Target, a carboxypeptidase from Pseudomonadota: MDLDKGHTRLIIRTAEKHGLLRTQLAYVLATAWHETAHTMKPVREAYWLSESWRKKNLRYYPWYGRGFVQLTWKFNYEKASRELGRDFLSDPDAVMEPEASAEILVVGSKDGWFTGKKLSDYITLSKSDYRNARRIINGMDKAADIAKLAKEYEADLKAIGYGEKKAAGAQKPVPAPTHQNNTETAPRANSGGILARLIEAILDIIARARK

Starting design, a 70-residue minibinder: SKEEYKREMYDVFRQYASEAAYILDNGDDEGELKKLKKKYYSKLSKYEEYLSDSEIMDIAKEALTDFLNQ

Folding the sequences together gives this model.
Amino acid sequence: MDLDKGHTRLIIRTAEKHGLLRTQLAYVLATAWHETAHTMKPVREAYWLSESWRKKNLRYYPWYGRGFVQLTWKFNYEKASRELGRDFLSDPDAVMEPEASAEILVVGSKDGWFTGKKLSDYITLSKSDYRNARRIINGMDKAADIAKLAKEYEADLKAIGYGEKKAAGAQKPVPAPTHQNNTETAPRANSGGILARLIEAILDIIARARK
Amino acid sequence: SKEEYKREMYDVFRQYASEAAYILDNGDDEGELKKLKKKYYSKLSKYEEYLSDSEIMDIAKEALTDFLNQ
Repeated sequence: MDLDKGHTRLIIRTAEKHGLLRTQLAYVLATAWHETAHTMKPVREAYWLSESWRKKNLRYYPWYGRGFVQLTWKFNYEKASRELGRDFLSDPDAVMEPEASAEILVVGSKDGWFTGKKLSDYITLSKSDYRNARRIINGMDKAADIAKLAKEYEADLKAIGYGEKKAAGAQKPVPAPTHQNNTETAPRANSGGILARLIEAILDIIARARK
Repeated sequence: SKEEYKREMYDVFRQYASEAAYILDNGDDEGELKKLKKKYYSKLSKYEEYLSDSEIMDIAKEALTDFLNQ
């Protein structure tokens, strides 16, 4: 995994401040990767649609999913506001600030704000139940995929010396990420039905229009 | 109904265009684009049971045209 993508380093620093284990931080990073559509930047629920669409279609408006963790519902915004000493209830867009989003992700996961399940219920010095840790944020959707990403993040965090604190103080430079993701081996054929061709054509047209 | 499926497929194509543009504007990661194409192939494939290739092409062209003109 690329530890320099988006706000990954900010999440690492935030987790270190709150004393997360390397394995706990690995899971937190895997969750953020999934919830931000792989960008590691705070995102809005339905970010490809207008604010008018969100207002019309989301029953919890204006407290729709925001940030690394997709903080959703008035009650969660109230809790984050109390815990962080900010008024997210009156200004929900403040959750989109990278620092605020990272604190909510890290502290909320650590303390079980979202479901009552917390990092220490699944991930300790003696166990790393990455699969069931999905219950911290949501149901079991994508639990296996996120668990796999957490193992990859754990290896990368170990390589940069996360959790290795001594008076010596200096962190070694991060070696280049050496894991190849499990890019599916299925070839990207231009053959197939009309949908595969349309999906490729739409992407190509949009990329050219963005130049 | 068939008209309902057409409306749904149009919305899914619009969503695909928007997410693709977002990735392209925010780093143009080939791995993310590959995952996006796989995600939307899966979401769109169910409509092939209800709509002809011609209807699917017309919907995709309309959605892309509308996206580019917004």

The starting site is a largely hydrophobic helical stretch of the target, from Ile194 to Arg210. The binder's three helices pack around its leucines and isoleucines, and salt bridges join binder Lys37 to target Glu200 and binder Asp25 to target Arg210. All structures and binding outcomes are computed, and none is measured. Each trial mutates the best design so far, called the reference.

In trial 1, the binder carrying Gln15Val+Glu19Val+Ala21Leu+Met57Trp is predicted to underperform the reference in binding. Leu21 presses against target Ile206 and Arg210, which alanine only grazes, while Trp57 keeps methionine's partners, target Ile194 and Leu198. Neither valine makes steady contact. The pose shifts, possibly to accommodate the added bulk, but no single mutation can be blamed.

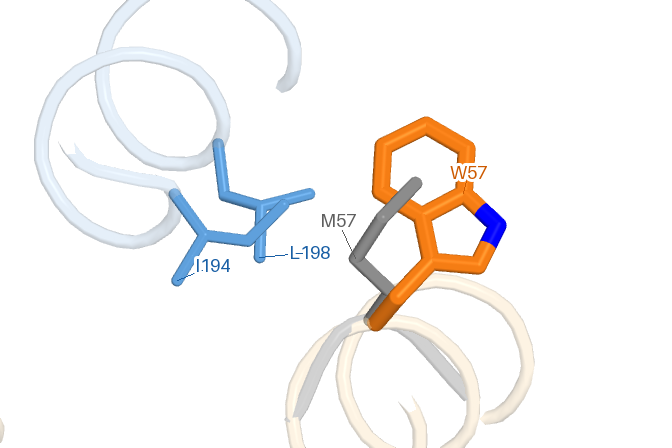
Met57Trp beside target Ile194 and Leu198, with the old side chain gray, the new one orange and target residues blue. Only one of the repeated predictions is pictured each time, with dashes for its possible hydrogen bonds; the discussion ignores those that don't recur across predictions.

In trial 2, Tyr16Phe+Glu48Arg greatly weakens the predicted association relative to the reference. Phenylalanine lacks the hydroxyl with which binder Tyr16 can hydrogen-bond to the backbone of target Ile199, and arginine reverses the charge of a side chain resting on target Leu195. The variant cannot be placed reliably, so its contacts are unknown, and either change could be responsible.

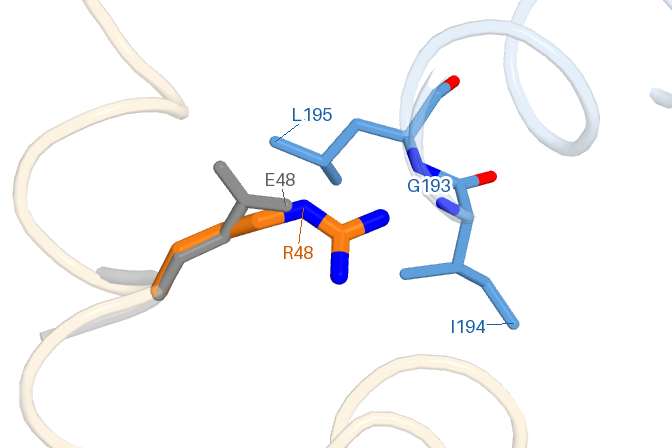
Glu48Arg overlaid on the reference pose, near target Gly193, Ile194 and Leu195.

For Met9Phe+Asn26Ala+Glu48Lys+Leu68Val, in trial 3, computed binding is much lower. Of the four original binder residues, only Glu48 has a firm contact, with target Leu195, and again no reliable pose emerges. Both variants with a positive charge at binder position 48 fare badly, which casts suspicion on that reversal without isolating it.

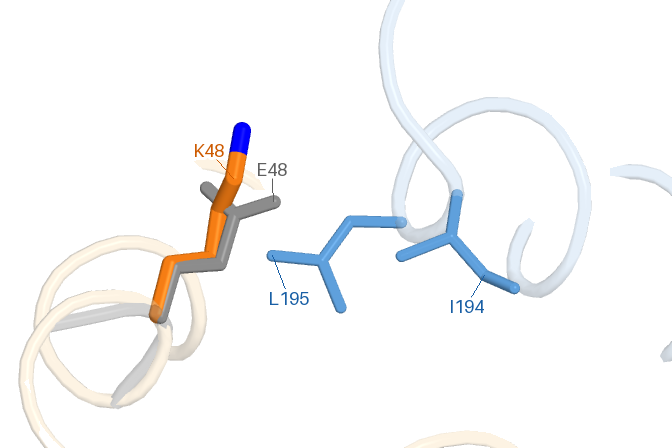
Glu48Lys overlaid on the reference pose, near target Ile194 and Leu195.

In trial 4, Leu68Val alone pushes predicted binding downward. The leucine, near the end of binder helix 3, lightly touches target Ile205 and Ala209. The shorter valine holds no steady contact, and the pose shifts. Reduced reach or valine's lower helix propensity may explain the loss, which is smaller than in trial 3.

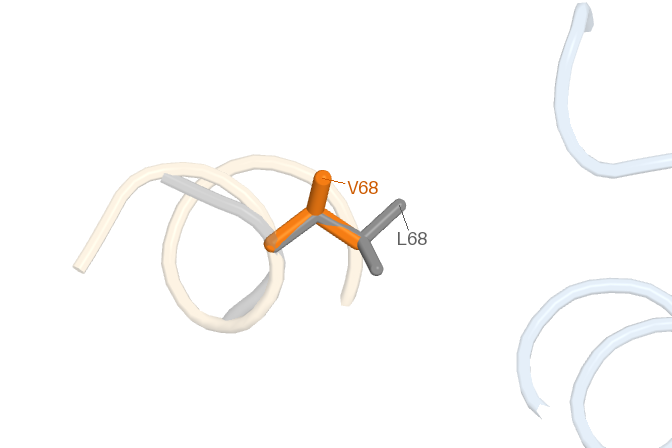
Leu68Val, with no target residue close enough to draw.

Mutated by Tyr22Glu+Ser45Ile in trial 5, the binder is expected to bind about as strongly as the reference. Binder position 22 has no steady partner in either form. Ile45, in helix 2, packs against target Leu195, which serine scarcely reaches, yet the pair brings no net benefit. The starting design remains the reference.

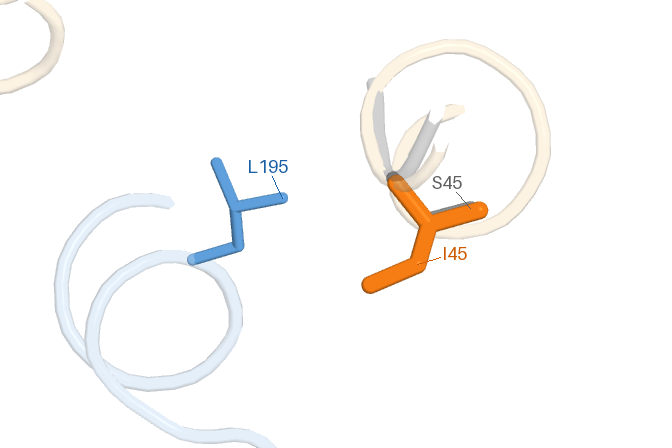
Ser45Ile beside target Leu195.

In trial 6, the Ala21Ile variant's modelled affinity is lower than that of the reference. Like leucine earlier, isoleucine at this helix 1 position leans on target Ile206 and Arg210, and the pose shifts. The space seems to suit a small residue, with larger ones displacing the binder even as they add contact.

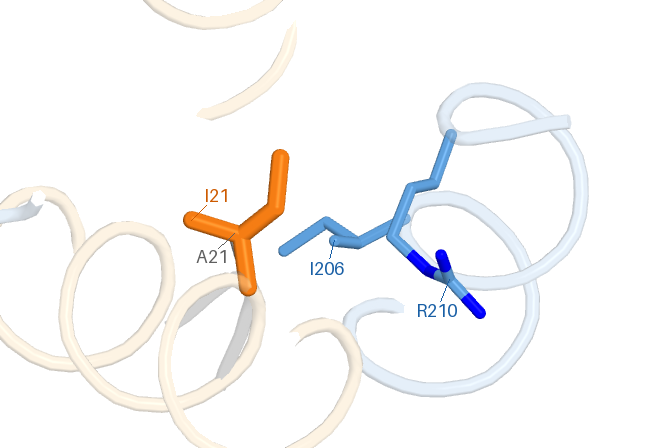
Ala21Ile beside target Ile206 and Arg210.

In trial 7, the binder carrying Asp28Ala+Lys34Arg outperforms the reference in predicted binding and replaces it. Neither loop position 28 nor helix 2 position 34 steadily touches the target, before or after. As the pose shifts, binder Phe13 gains target Leu195 and binder Phe67 loses target Ile206. The pair removes a negative charge, but the contacts do not explain the gain.

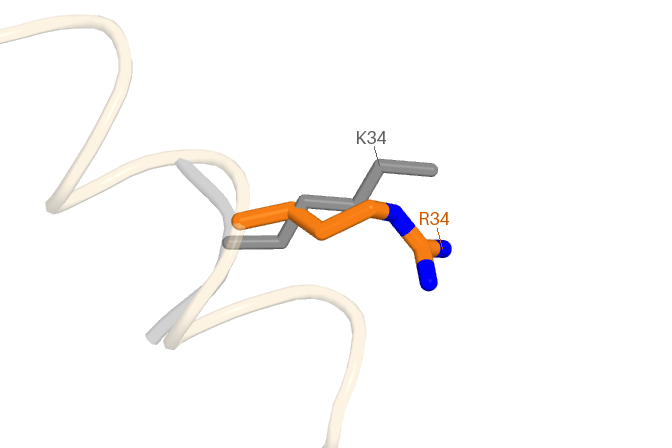
Lys34Arg, with no target residue close enough to draw.

Relative to this new reference, Asp25Gly+Leu64Gln in trial 8 greatly weakens the modelled association. Gly25 gives up the salt bridge to target Arg210. Gln64 stays against target Ile202 and Ile205 but loses Ile206. A lost charge pair, a more flexible helix and a polar amide among hydrophobic side chains could all contribute.

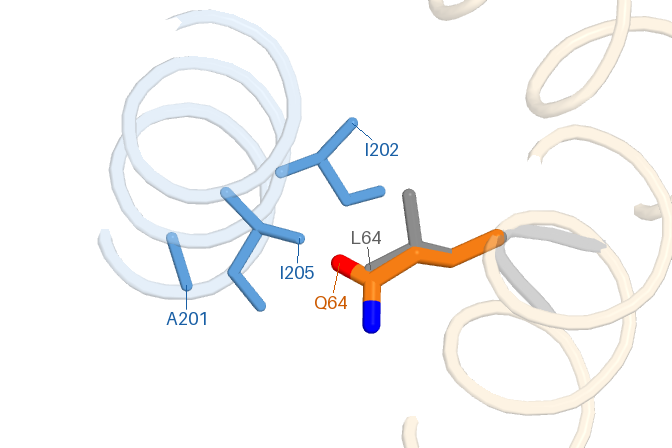
Leu64Gln beside target Ala201, Ile202 and Ile205.

For Tyr16Met+Ala21Gly+Glu55Asp+Lys61Ala, in trial 9, predicted binding is roughly steady. Met16 preserves packing against target Ile199 and Ile202 without tyrosine's hydrogen bond, while Gly21 and Asp55 change little. Ala61 meets target Leu49, whereas lysine meets target Trp48. Elsewhere, binder Glu30 gains a salt bridge to target Arg131 and a hydrogen bond to the backbone of target Ala143, while binder Leu33 and Leu64 lose some packing. Gains and losses may cancel, and the reference stays.

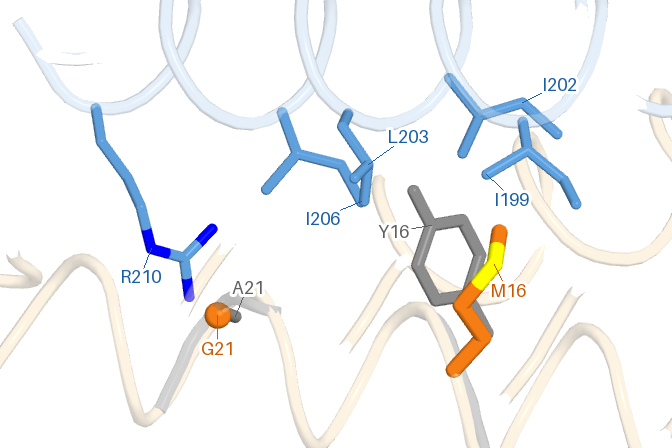
Tyr16Met+Ala21Gly beside target Ile199, Ile202, Leu203, Ile206 and Arg210.

In trial 10, Ala17Gly+Asp53Lys+Leu64Tyr+Leu68Val pushes computed binding sharply downward. Tyr64 keeps target Ile205 but trades target Ile202 and Ile206 for Trp48. Binder Lys53 retains target Ile194 and adds Asn190, while Gly17, like alanine, only brushes target Ile206. Val68 again loses leucine's light contacts and is already unfavorable alone. Disturbed packing at binder position 64 may deepen the loss.

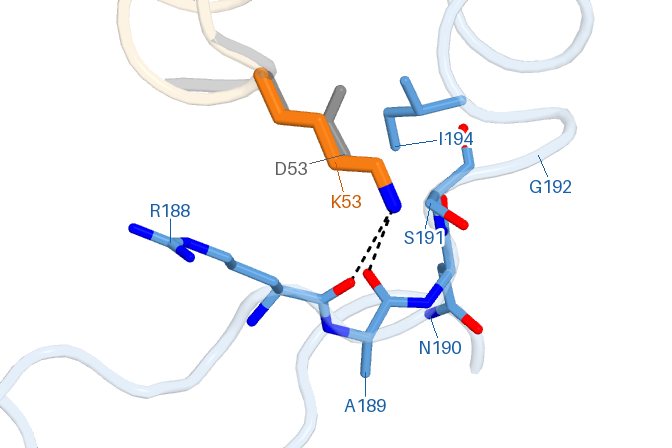
Asp53Lys beside target Arg188 through Gly192, and Ile194.

Mutated by Lys2Trp+Asp25Tyr in trial 11, the binder is expected to bind less strongly. Binder position 2 makes no steady contact with either side chain. Tyr25 still lies against target Arg210 but cannot form aspartate's salt bridge. That loss is a plausible cause, consistent with trial 8, although neither trial isolates it.

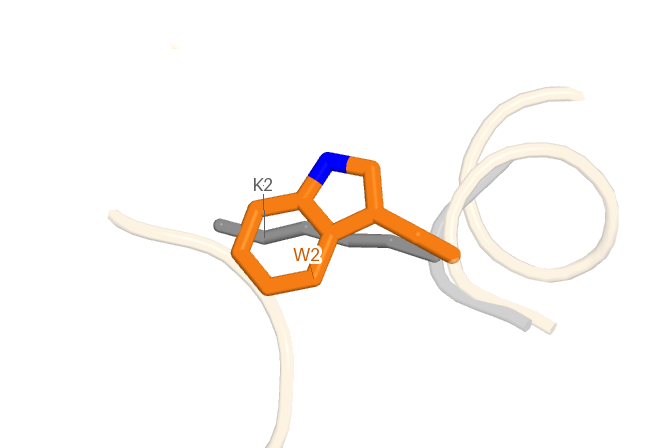
Lys2Trp, with no target residue close enough to draw.

In trial 12, the Lys61Gly variant's predicted affinity is higher, and it becomes the reference. The lysine in binder helix 3 rests on target Trp48, whereas glycine only skims target Trp48, Leu49 and Trp53. Binder Ala21 now packs against target Arg210, and binder Glu30 gains the links to target Arg131 and Ala143 seen in the Ala61 variant of trial 9. Removing the long side chain may let the binder settle against this second target surface.

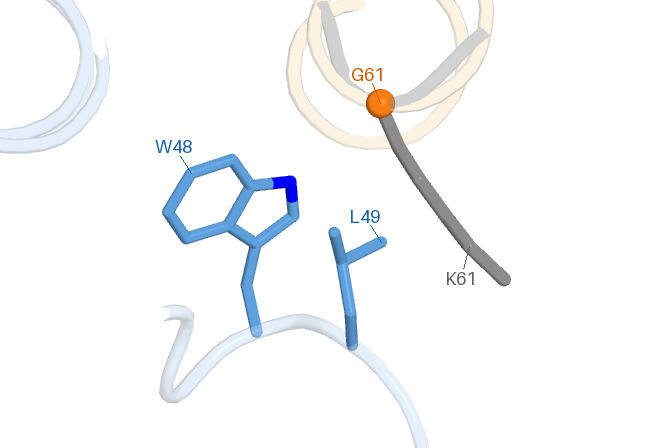
Lys61Gly beside target Trp48 and Leu49.

In trial 13, the binder carrying Phe13Trp+Gly61Glu underperforms the reference in modelled binding. Trp13 adds target Leu198 and Ile199 to phenylalanine's partners, and Glu61 packs against target Leu49 and Trp53. Binder Glu30 exchanges its hydrogen bond to target Ala144 for one to Lys142, binder Met57 loses its backbone hydrogen bond to target Trp48, and binder Ala21 loses its packing on target Arg210. Either larger side chain may disturb the surrounding fit.

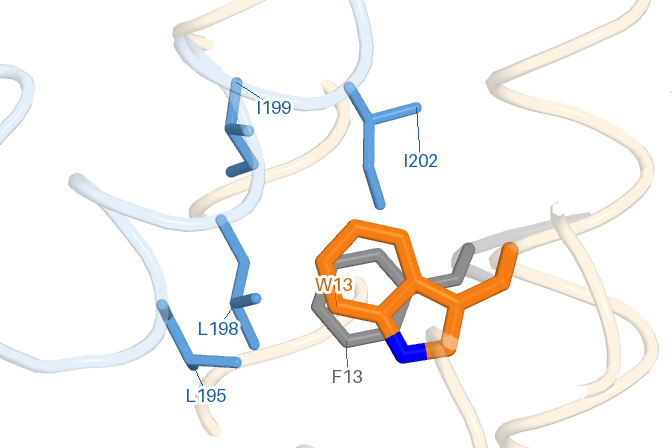
Phe13Trp beside target Leu195, Leu198, Ile199 and Ile202.

In trial 14, Ala21Gly leaves the predicted association essentially unaltered and is not retained. Alanine's packing against target Arg210 gives way to a hydrogen bond between the glycine backbone and the same arginine, apparently an even exchange.

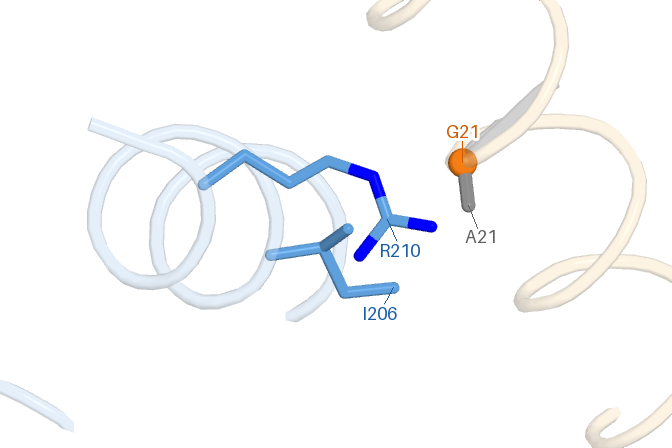
Ala21Gly beside target Ile206 and Arg210.

For Ala17Met+Ala21Gly+Leu24Phe+Tyr41His, in trial 15, predicted binding is higher, and all four mutations are kept. Met17 reaches target Ile202 and Ile206, both of which binder Leu64 relinquishes. Phe24 retains target Leu203, Ile206 and Ala207 and adds Arg210, to which the Gly21 backbone again hydrogen-bonds. His41 keeps tyrosine's partners, target Leu195, Ala196 and Ile199. Since Ala21Gly alone is neutral, fuller packing from helix 1 is a reasonable explanation, but the individual contributions are unresolved.

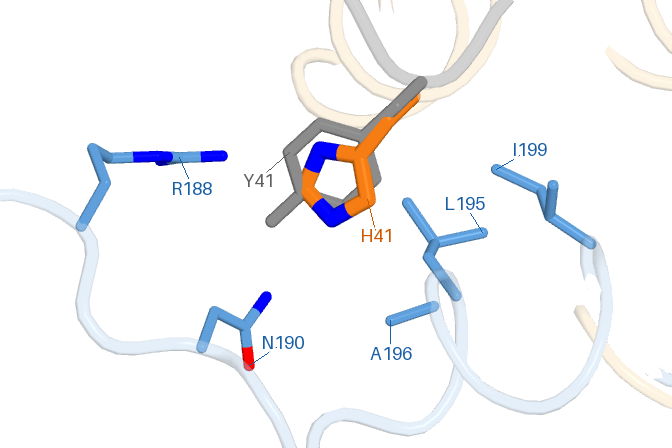
Tyr41His beside target Arg188, Asn190, Leu195, Ala196 and Ile199.

The best design overall carries Ala17Met+Ala21Gly+Leu24Phe+Asp28Ala+Lys34Arg+Tyr41His+Lys61Gly. It is predicted to bind far better than the starting design, and its interface is modelled with confidence.

Final sequence: SKEEYKREMYDVFRQYMSEAGYIFDNGADEGELRKLKKKYHSKLSKYEEYLSDSEIMDIAGEALTDFLNQ

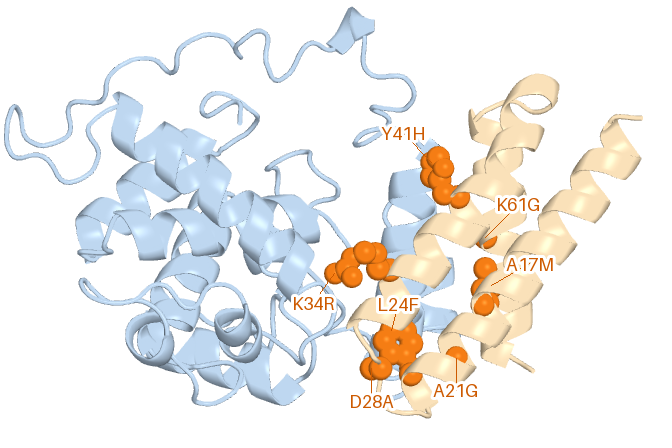
The final complex, with the target pale blue, the binder pale orange and side chains that differ from the start as orange spheres.

The predictions favor a binder that surrounds the target's Ile194 to Arg210 helix with mostly hydrophobic side chains. Binder Phe13, Tyr16, Met17 and Phe24 supply aromatic or long nonpolar groups from helix 1. Leu33, Leu44 and a ring at position 41 contribute from helix 2, and Met57, Ala60, Leu64 and Phe67 from helix 3. Complementary charges border this core, pairing binder Asp25, Glu30, Arg34 and Lys37 with target Arg210, Arg131, Asp145 and Glu200, respectively, in the final model. Binder Thr65 and Leu68 also engage target Trp53.

Small residues are favored at two binder positions: alanine or glycine at 21, and glycine at 61. The clearest changes to avoid are a bulky branched residue at 21 and valine at 68. On evidence from combined mutations only, the predictions also disfavor a positive charge at binder position 48, loss of the acid at 25, glutamine or tyrosine at 64, and tryptophan at 13 together with glutamate at 61.